A protein surface that mixes exposed nonpolar groups with charged ones poses a double problem: a binder must cover the former without stranding the latter away from water. Such a site, on a putative quinol monooxygenase from Aquipuribacter, was the target of a helical minibinder.

Target sequence: MTDPSTAPAGPSQSVVLVVEFTARPDTVDELRERLLELTRLTRSEDGCLRYDLHTDAHDPLRLVFVEEWATAEAHAAHDRTPWVGSFREHRARLLAEDGLRRLDLARLEP

Starting binder sequence: MESNRERAQRRVEEFRRAIDRILRRLDDGEFDEERVEIMLNMMRDWLEFTLPPLFDDEEERERFIEEAVRRARRYLRRELRRARRRRRRR

Predicted complex (target, then binder):
């Protein structure tokens, strides 16, 4: 669930990202249903190590994926699936203004 | 030169290939009727999104979509029955 312009570095590294959606009050139930369905298919995709949907405990309109992909190529293949494409076509209708944020995470080591 | 009908069929095949990649990875116990319905709902949504430029007639487009979804349902139910048989033998 991603913006292709921010794809992570090379295919030999795992990809960890957080994707935040803020729904409108009148769309949050539909957004949640669509994202749960997306979760069920996405967890079966090659290279998907984590694809977990959360709600923000303090803001029920905010839904958050925590994702991990074995490689950048696995994440890119996910991004090209028909079901991600279909979700994108609904996304503008379902989200509040500026309701999409993406964090591409780089692990810090002690 | 590829016709619009050939392009429409390619959209169906694109979805089918994406589903097949999922099916190859699913354990037999993970494949169930809920997954079949999710796949079919997403197929319908995908086709309703991608096919309008390829059809002048909305009724013809909807007939094409219905037939594509019907064929996919038969395929997925056959795969579900195969998965259930493998589980019982194991």
């Amino acid at each position: 669930m991603t913006d292709p312009s921010t794809a992570p570095a090379g295919p030999s590294q795992s990809v960890v990202l957080v994707v935040e959606f803020t729904a409108r009050p009148d769309t949050v139930d539909e957004l949640r249903e669509r994202l749960l369905e997306l979760t069920r298919l996405t967890r079966s995709e090659d290279g998907c190590l984590r694809y977990d949907l959360h709600t923000d405990a303090h803001d029920p309109l905010r839904l958050v994926f925590v994702e991990e992909w074995a490689t950048a190529e696995a994440h890119a293949a996910h991004d090209r699936t028909p079901w991600v494409g279909s979700f994108r076509e609904h996304r503008a209708r379902l989200l509040a203004e500026d309701g999409l944020r993406r964090l591409d995470l780089a692990r810090l080591e002690p | 030169m590829e016709s619009n009908r050939e392009r429409a069929q390619r959209r169906v095949e694109e979805f089918r290939r994406a589903i097949d990649r999922i099916l190859r990875r699913l354990d037999d116990g993970e494949f169930d009727e809920e997954r079949v319905e999710i796949m079919l709902n997403m197929m319908r949504d995908w086709l309703e999104f991608t096919l309008p430029p390829l059809f002048d007639d909305e009724e013809e487009r909807e007939r094409f979509i219905e037939e594509a979804v019907r064929r996919a349902r038969r395929y997925l139910r056959r795969e579900l029955r195969r998965a259930r048989r493998r589980r019982r033998r194991r």

All structures and binding outcomes were computational predictions, and none was measured. Each candidate was compared with the template, the best design up to that point. Residues belong to the binder unless assigned to the target.

The E2K variant was judged likely to bind about as well as the template. Neither side chain at this loop position kept steady contact with the target, which probably made the charge reversal immaterial. It was not retained.

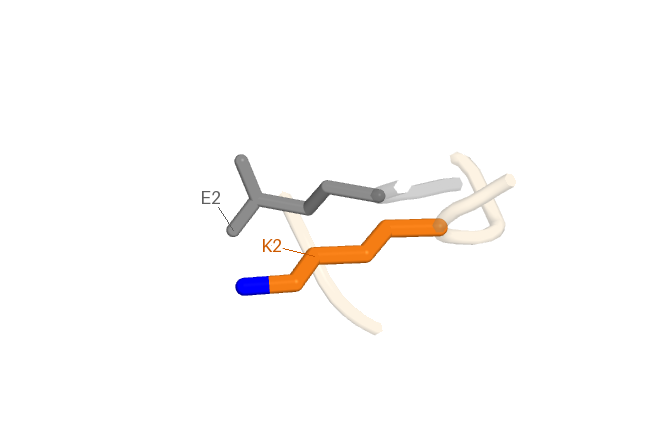
The E2K site, with the old side chain gray and the new one orange; target residues, blue in other close-ups, are too distant to appear. In every panel, a dashed line is a polar contact in that particular model; the description keeps to bonds found in a majority of the models.

F15I/L26H left a far weaker predicted binder and was discarded. F15 on helix 1 had rested against target P82 and W83, while loop residue L26 grazed target S44. The candidate could not be placed reliably on the target. Lost aromatic packing was a plausible cause, but the two mutations were not separated.

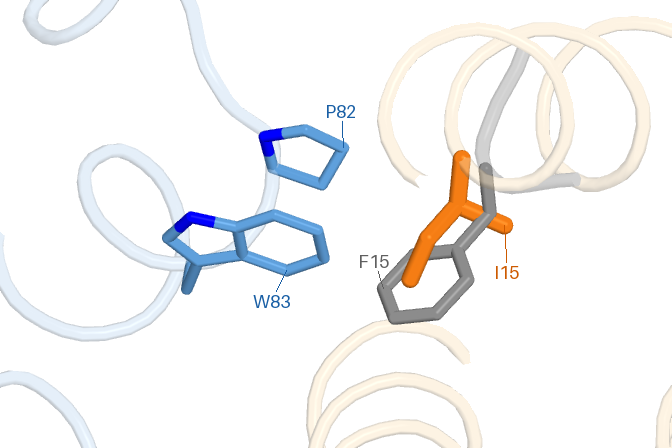
F15I with target P82 and W83.

Modeling suggested that I22T/D45A greatly loosened binding, and the template stood. I22 had lain against target S44, E45 and W83, and D45 on helix 2 had hydrogen-bonded to target H90. No dependable binding mode emerged. Reduced nonpolar bulk, the missing carboxylate or both could have been responsible.

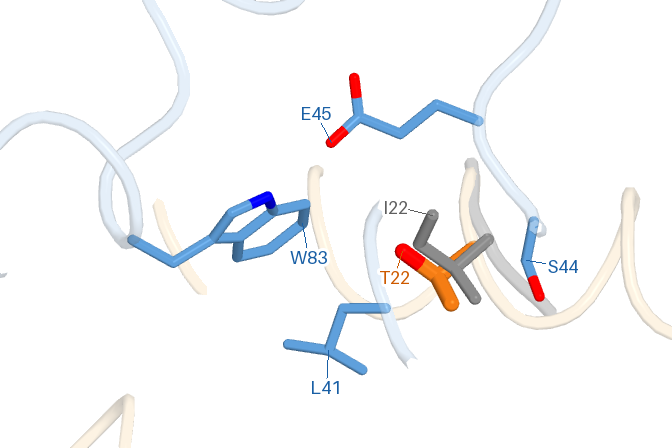
I22T laid onto the template's pose, with target L41, S44, E45 and W83.

Predicted engagement of the target by E14M/R25H waned sharply, and the pair was dropped. R25 on helix 1 had formed a salt bridge with target D46 and a hydrogen bond to the backbone of target S44; histidine merely leaned on that aspartate. M14 brushed target P82, where E14 had made no steady contact. New contacts from I22 to target L41 and D45 to target S86 did not compensate, and the loss could not be assigned to either mutation.

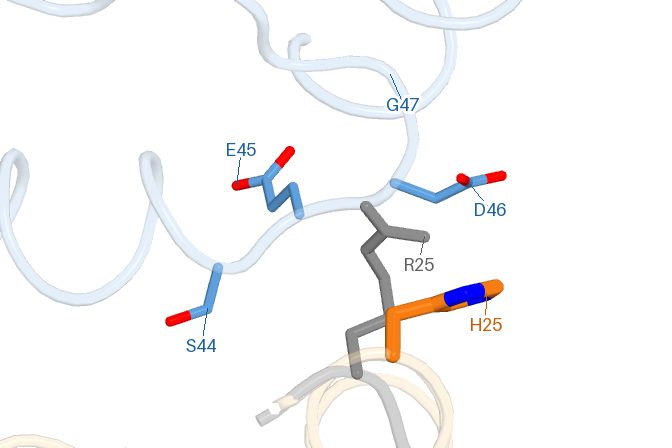
R25H with target S44, E45, D46 and G47.

With F49I engineered into the binder, the target was expected to find it a tighter partner. Phenylalanine on helix 2 had contacted only target E89, whereas isoleucine met target S86, E89 and H90. The compact, branched side chain apparently fitted better against this target helix. This candidate became the template.

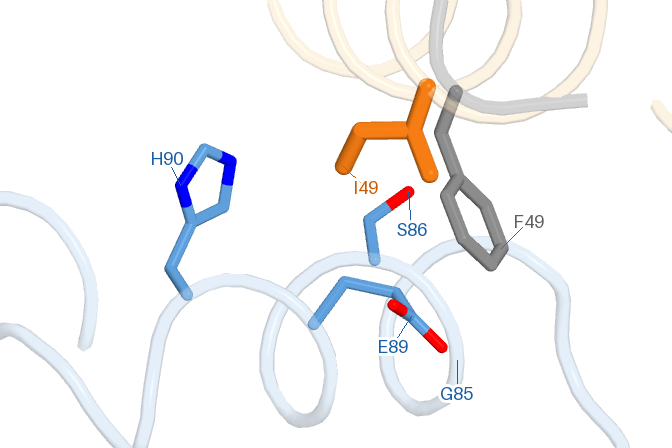
F49I with target G85, S86, E89 and H90.

The I22W variant was predicted to bind less avidly than the template and was set aside. Tryptophan touched target L41 and W83 and hydrogen-bonded to the leucine's backbone, but gave up target S44 and E45. Although other packing was gained, R25 also lost its hold on those two residues. The bulky ring may have disturbed the seating of helix 1.

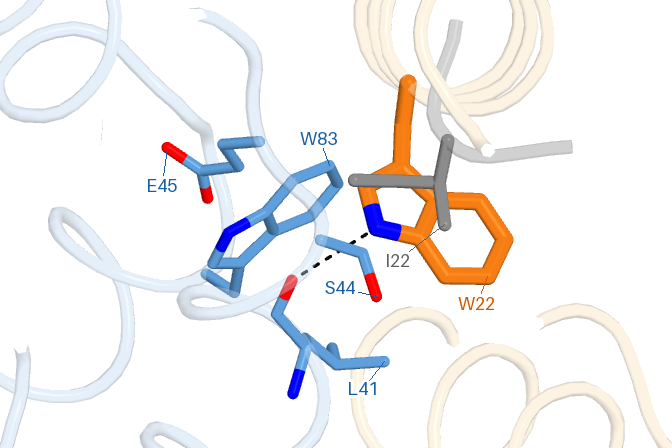
I22W with target L41, S44, E45 and W83.

L26M left an about equally good binder in the prediction and was not kept. Both side chains only skimmed target S44 from the loop, and a new contact between R35 and target R40 brought no evident benefit.

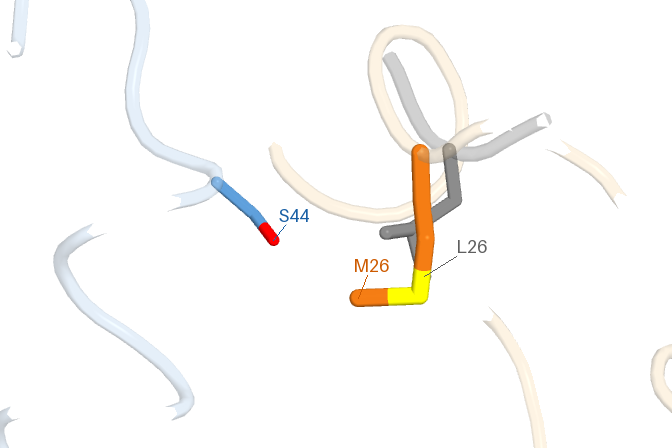
L26M with target S44.

The modeled complex suggested that F15Y loosened binding, so phenylalanine stayed. Tyrosine still covered target P82 and W83, and I22 gained contact with target L41, so the contacts did not explain the decline. The added hydroxyl may have been costly to desolvate beside this nonpolar patch.

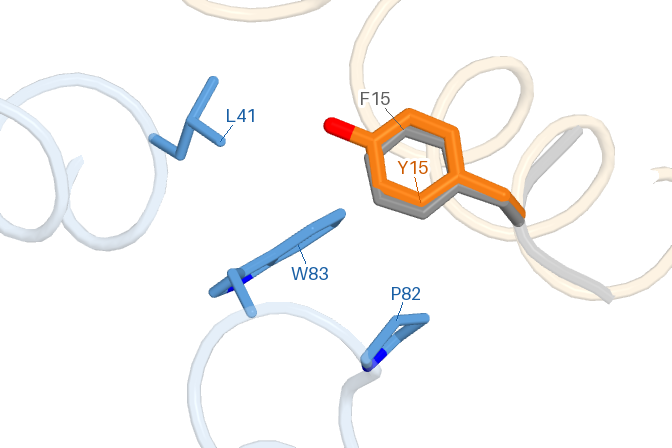
F15Y with target L41, P82 and W83.

Computed engagement by the D45S variant fell steeply, and it was rejected. In the template, D45 formed a salt bridge with target R34 as well as its hydrogen bond to target H90. Serine made neither, and the binder adopted a different pose in which S45 lightly touched target L41 and W83. The carboxylate thus appeared to fix the binder's position.

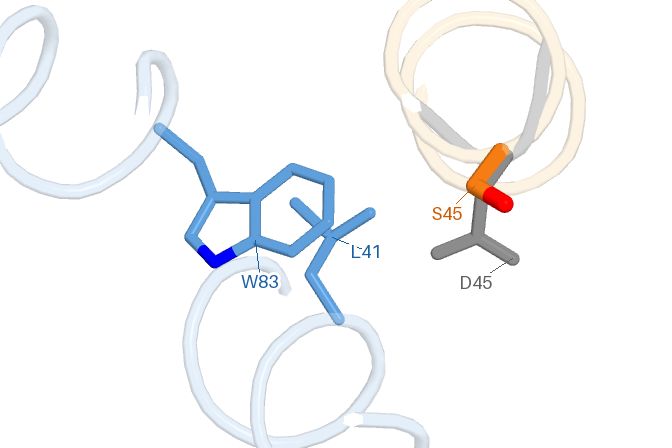
D45S, with the old binder laid onto the new pose, beside target L41 and W83.

With I38V/M39P introduced, the target was expected to find the binder a far looser partner, and neither mutation was kept. I38 had contacted target R40 and L41, and M39 had also met that leucine. No credible docking remained. Valine shortens the side chain, and proline, lacking a backbone amide hydrogen, may have distorted helix 2, but their separate effects were unknown.

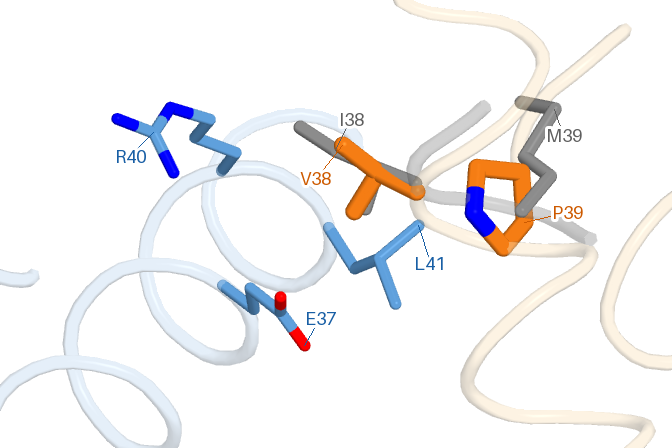
I38V/M39P with target E37, R40 and L41.

The E14S variant was predicted to bind less avidly and was not carried forward. A marginal contact with target P82 disappeared, while W46 gained one with target S86. These small changes offered no clear explanation.

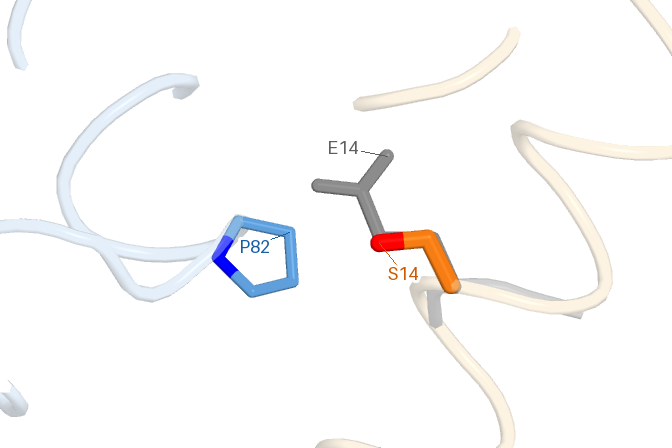
E14S with target P82.

E34A left a weaker predicted binder, and glutamate was kept. E34 on helix 2 had lain against target R40 and formed a salt bridge with it, whereas alanine made no lasting contact. The ion pair therefore seemed to contribute usefully.

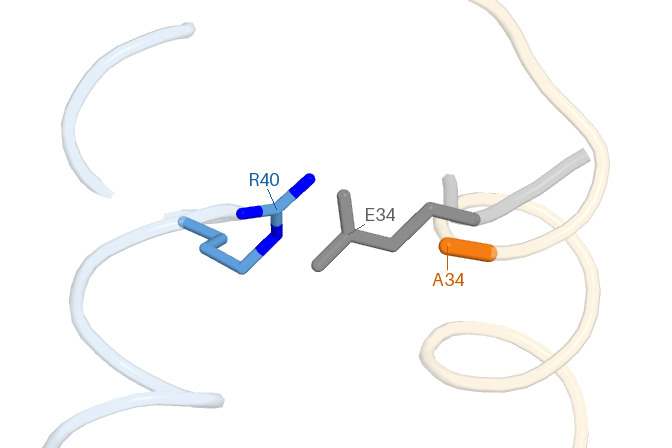
E34A with target R40.

Modeling indicated that D45S/I49E greatly loosened binding, and the pair was discarded. The template's links from D45 to target R34 and H90, and from I49 to target S86, E89 and H90, gave way to an uncertain placement. Glutamate might have been repelled by target E89, but D45S alone had already been very damaging, so no separate cost could be established for I49E.

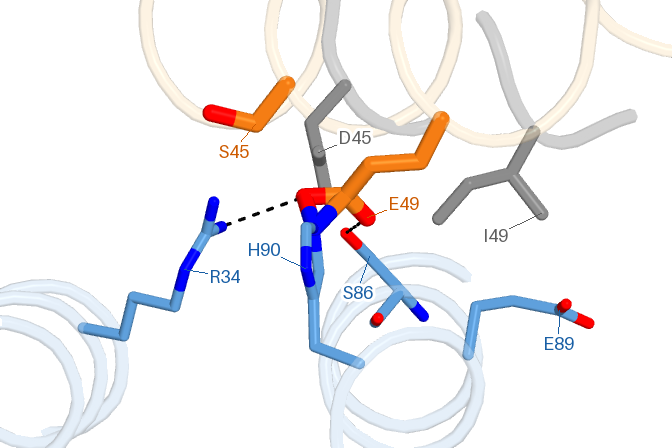
D45S/I49E with target R34, S86, E89 and H90.

Modeled engagement by the I38M variant waned, and the template was unchanged. Methionine kept contact with target R40 and L41 and added target E37. However, E34 lost its salt bridge to target R40, and M42 lost touch with target L38. The longer side chain may have gained its contact at its neighbors' expense.

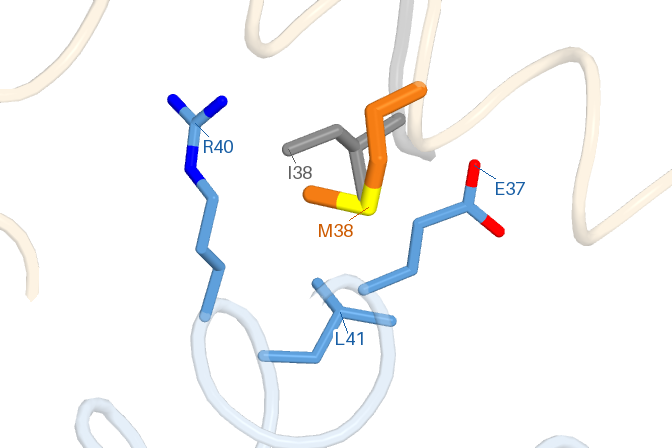
I38M with target E37, R40 and L41.

With R71E built in, the binder was expected to be an essentially unchanged partner, and the mutation was not adopted. Neither residue at this helix 3 position contacted the target steadily, consistent with an indifference to charge there.

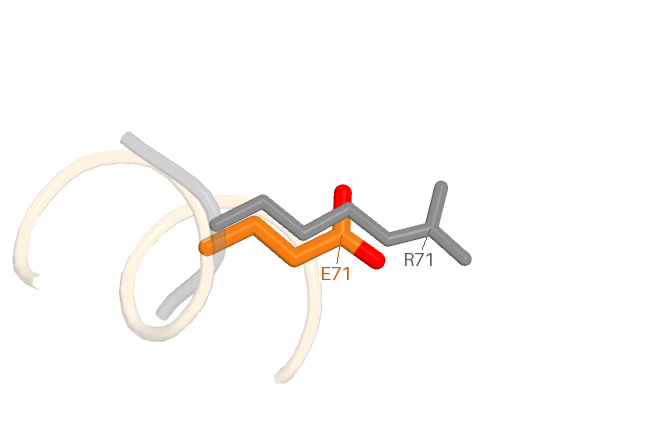
R71E, with no target residue near enough to be drawn.

The W46E variant was predicted to bind far less avidly and was rejected. W46 on helix 2 had rested on target P82, and with glutamate no reliable complex was obtained. A carboxylate was probably a poor substitute for an aromatic surface against the nonpolar proline ring.

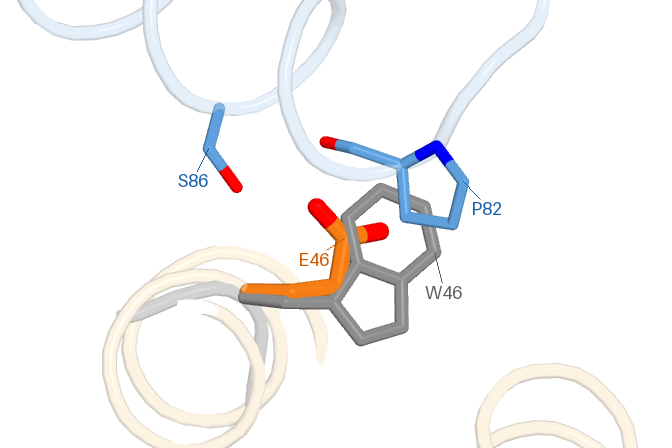
W46E laid onto the template's pose, with target P82 and S86.

R35M left a stronger predicted binder. Arginine on helix 2 had only grazed target R40 and S44, whereas methionine settled against target R40. The mutation plausibly removed repulsion between like charges and supplied a nonpolar surface for the aliphatic part of the target's arginine. It joined F49I in the template.

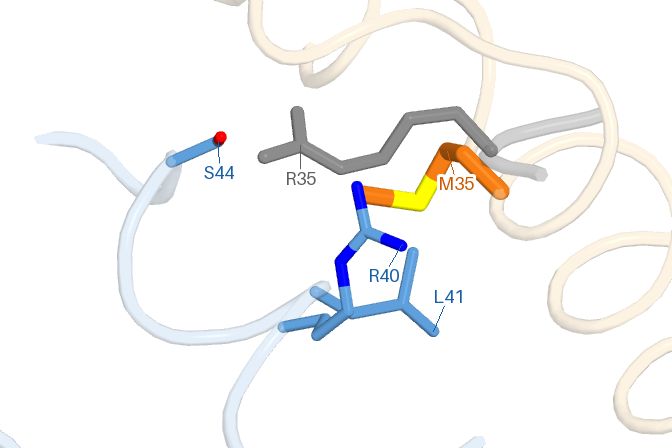
R35M with target R40, L41 and S44.

The modeled complex suggested that I19L/R25D did not appreciably change binding, and the pair was not retained. Position 19 on helix 1 remained in glancing contact with target W83. D25 lost the arginine's hydrogen bond and salt bridge and placed a like charge near target D46. The contacts did not account for this tolerance, which cautioned against blaming the E14M/R25H result solely on lost arginine bonds.

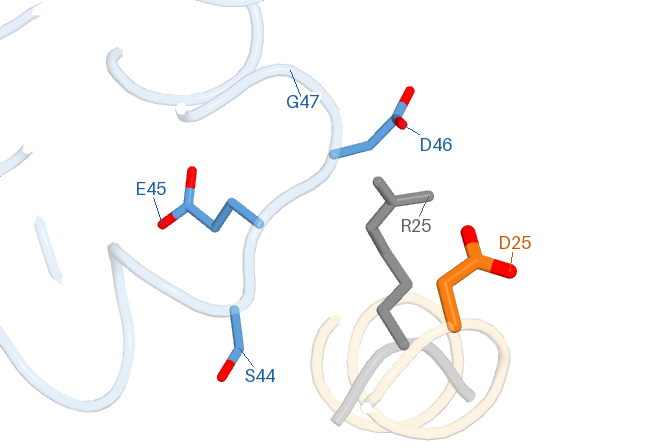
R25D with target S44, E45, D46 and G47.

Predicted engagement by the M42Q/W46F variant intensified, and it became the template. M42 on helix 2 had contacted target E37, L38, L41 and W83. Glutamine kept target L41 and W83 and hydrogen-bonded to target E37, while F46 preserved the tryptophan's contact with target P82. An amide may have suited this boundary between polar and nonpolar surface, or the smaller ring may have fitted better; neither mutation was tested alone.

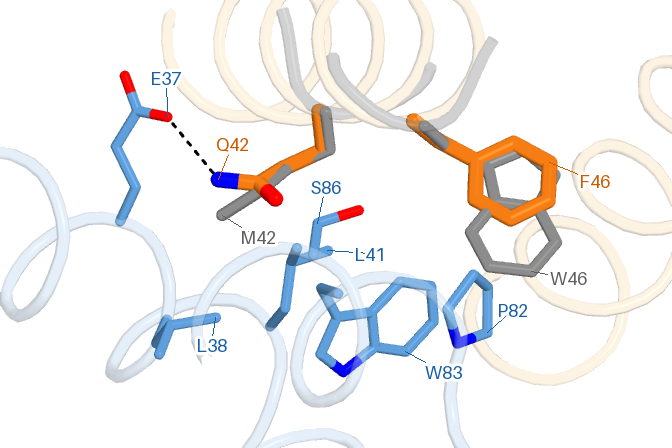
M42Q/W46F with target E37, L38, L41, P82, W83 and S86.

The best design overall carried R35M/M42Q/W46F/F49I. Its interface was modeled with confidence, and its predicted binding was far better than that of the starting binder.

Final binder sequence: MESNRERAQRRVEEFRRAIDRILRRLDDGEFDEEMVEIMLNQMRDFLEITLPPLFDDEEERERFIEEAVRRARRYLRRELRRARRRRRRR

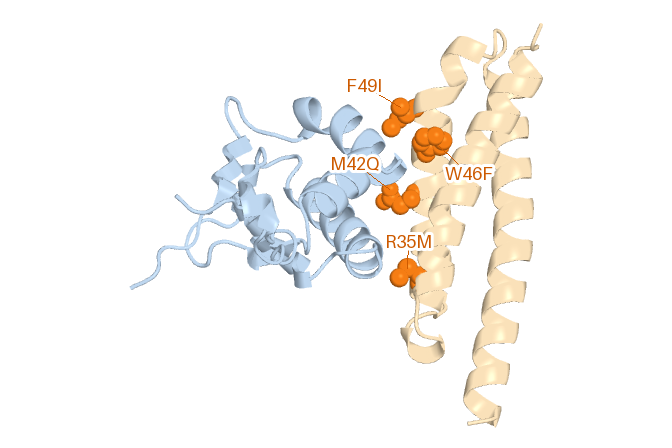
The final complex, with the target pale blue, the binder pale orange and side chains that differ from the start as orange spheres.

Taken together, the predictions favored a mostly nonpolar cover for target L41, P82 and W83, supplied by F15, A18 and I22 on helix 1 and I38, M39 and an aromatic residue at position 46 on helix 2. Fit appeared to matter more than size: isoleucine was preferred to tryptophan at position 22, methionine at 38 and phenylalanine at 49. Around this core, they favored aspartate at 45 for target R34 and H90, and glutamate at 34 with neutral methionine at 35 for target R40. Glutamine at 42, bonding to target E37, was favored in combination with F46. In the final model, N41 also bonded to target E37, and D32 and the E30 backbone engaged target R40, although these positions were never varied. R25 paired with target D46 but was not shown to be essential.

The predictions disfavored removing the carboxylate at 34 or 45, adding a hydroxyl to F15, and placing serine at 14 or glutamate at 46. Paired mutations that trimmed the nonpolar core, one of them also putting proline in helix 2, fared very poorly, while charge reversals away from the interface offered no predicted gain.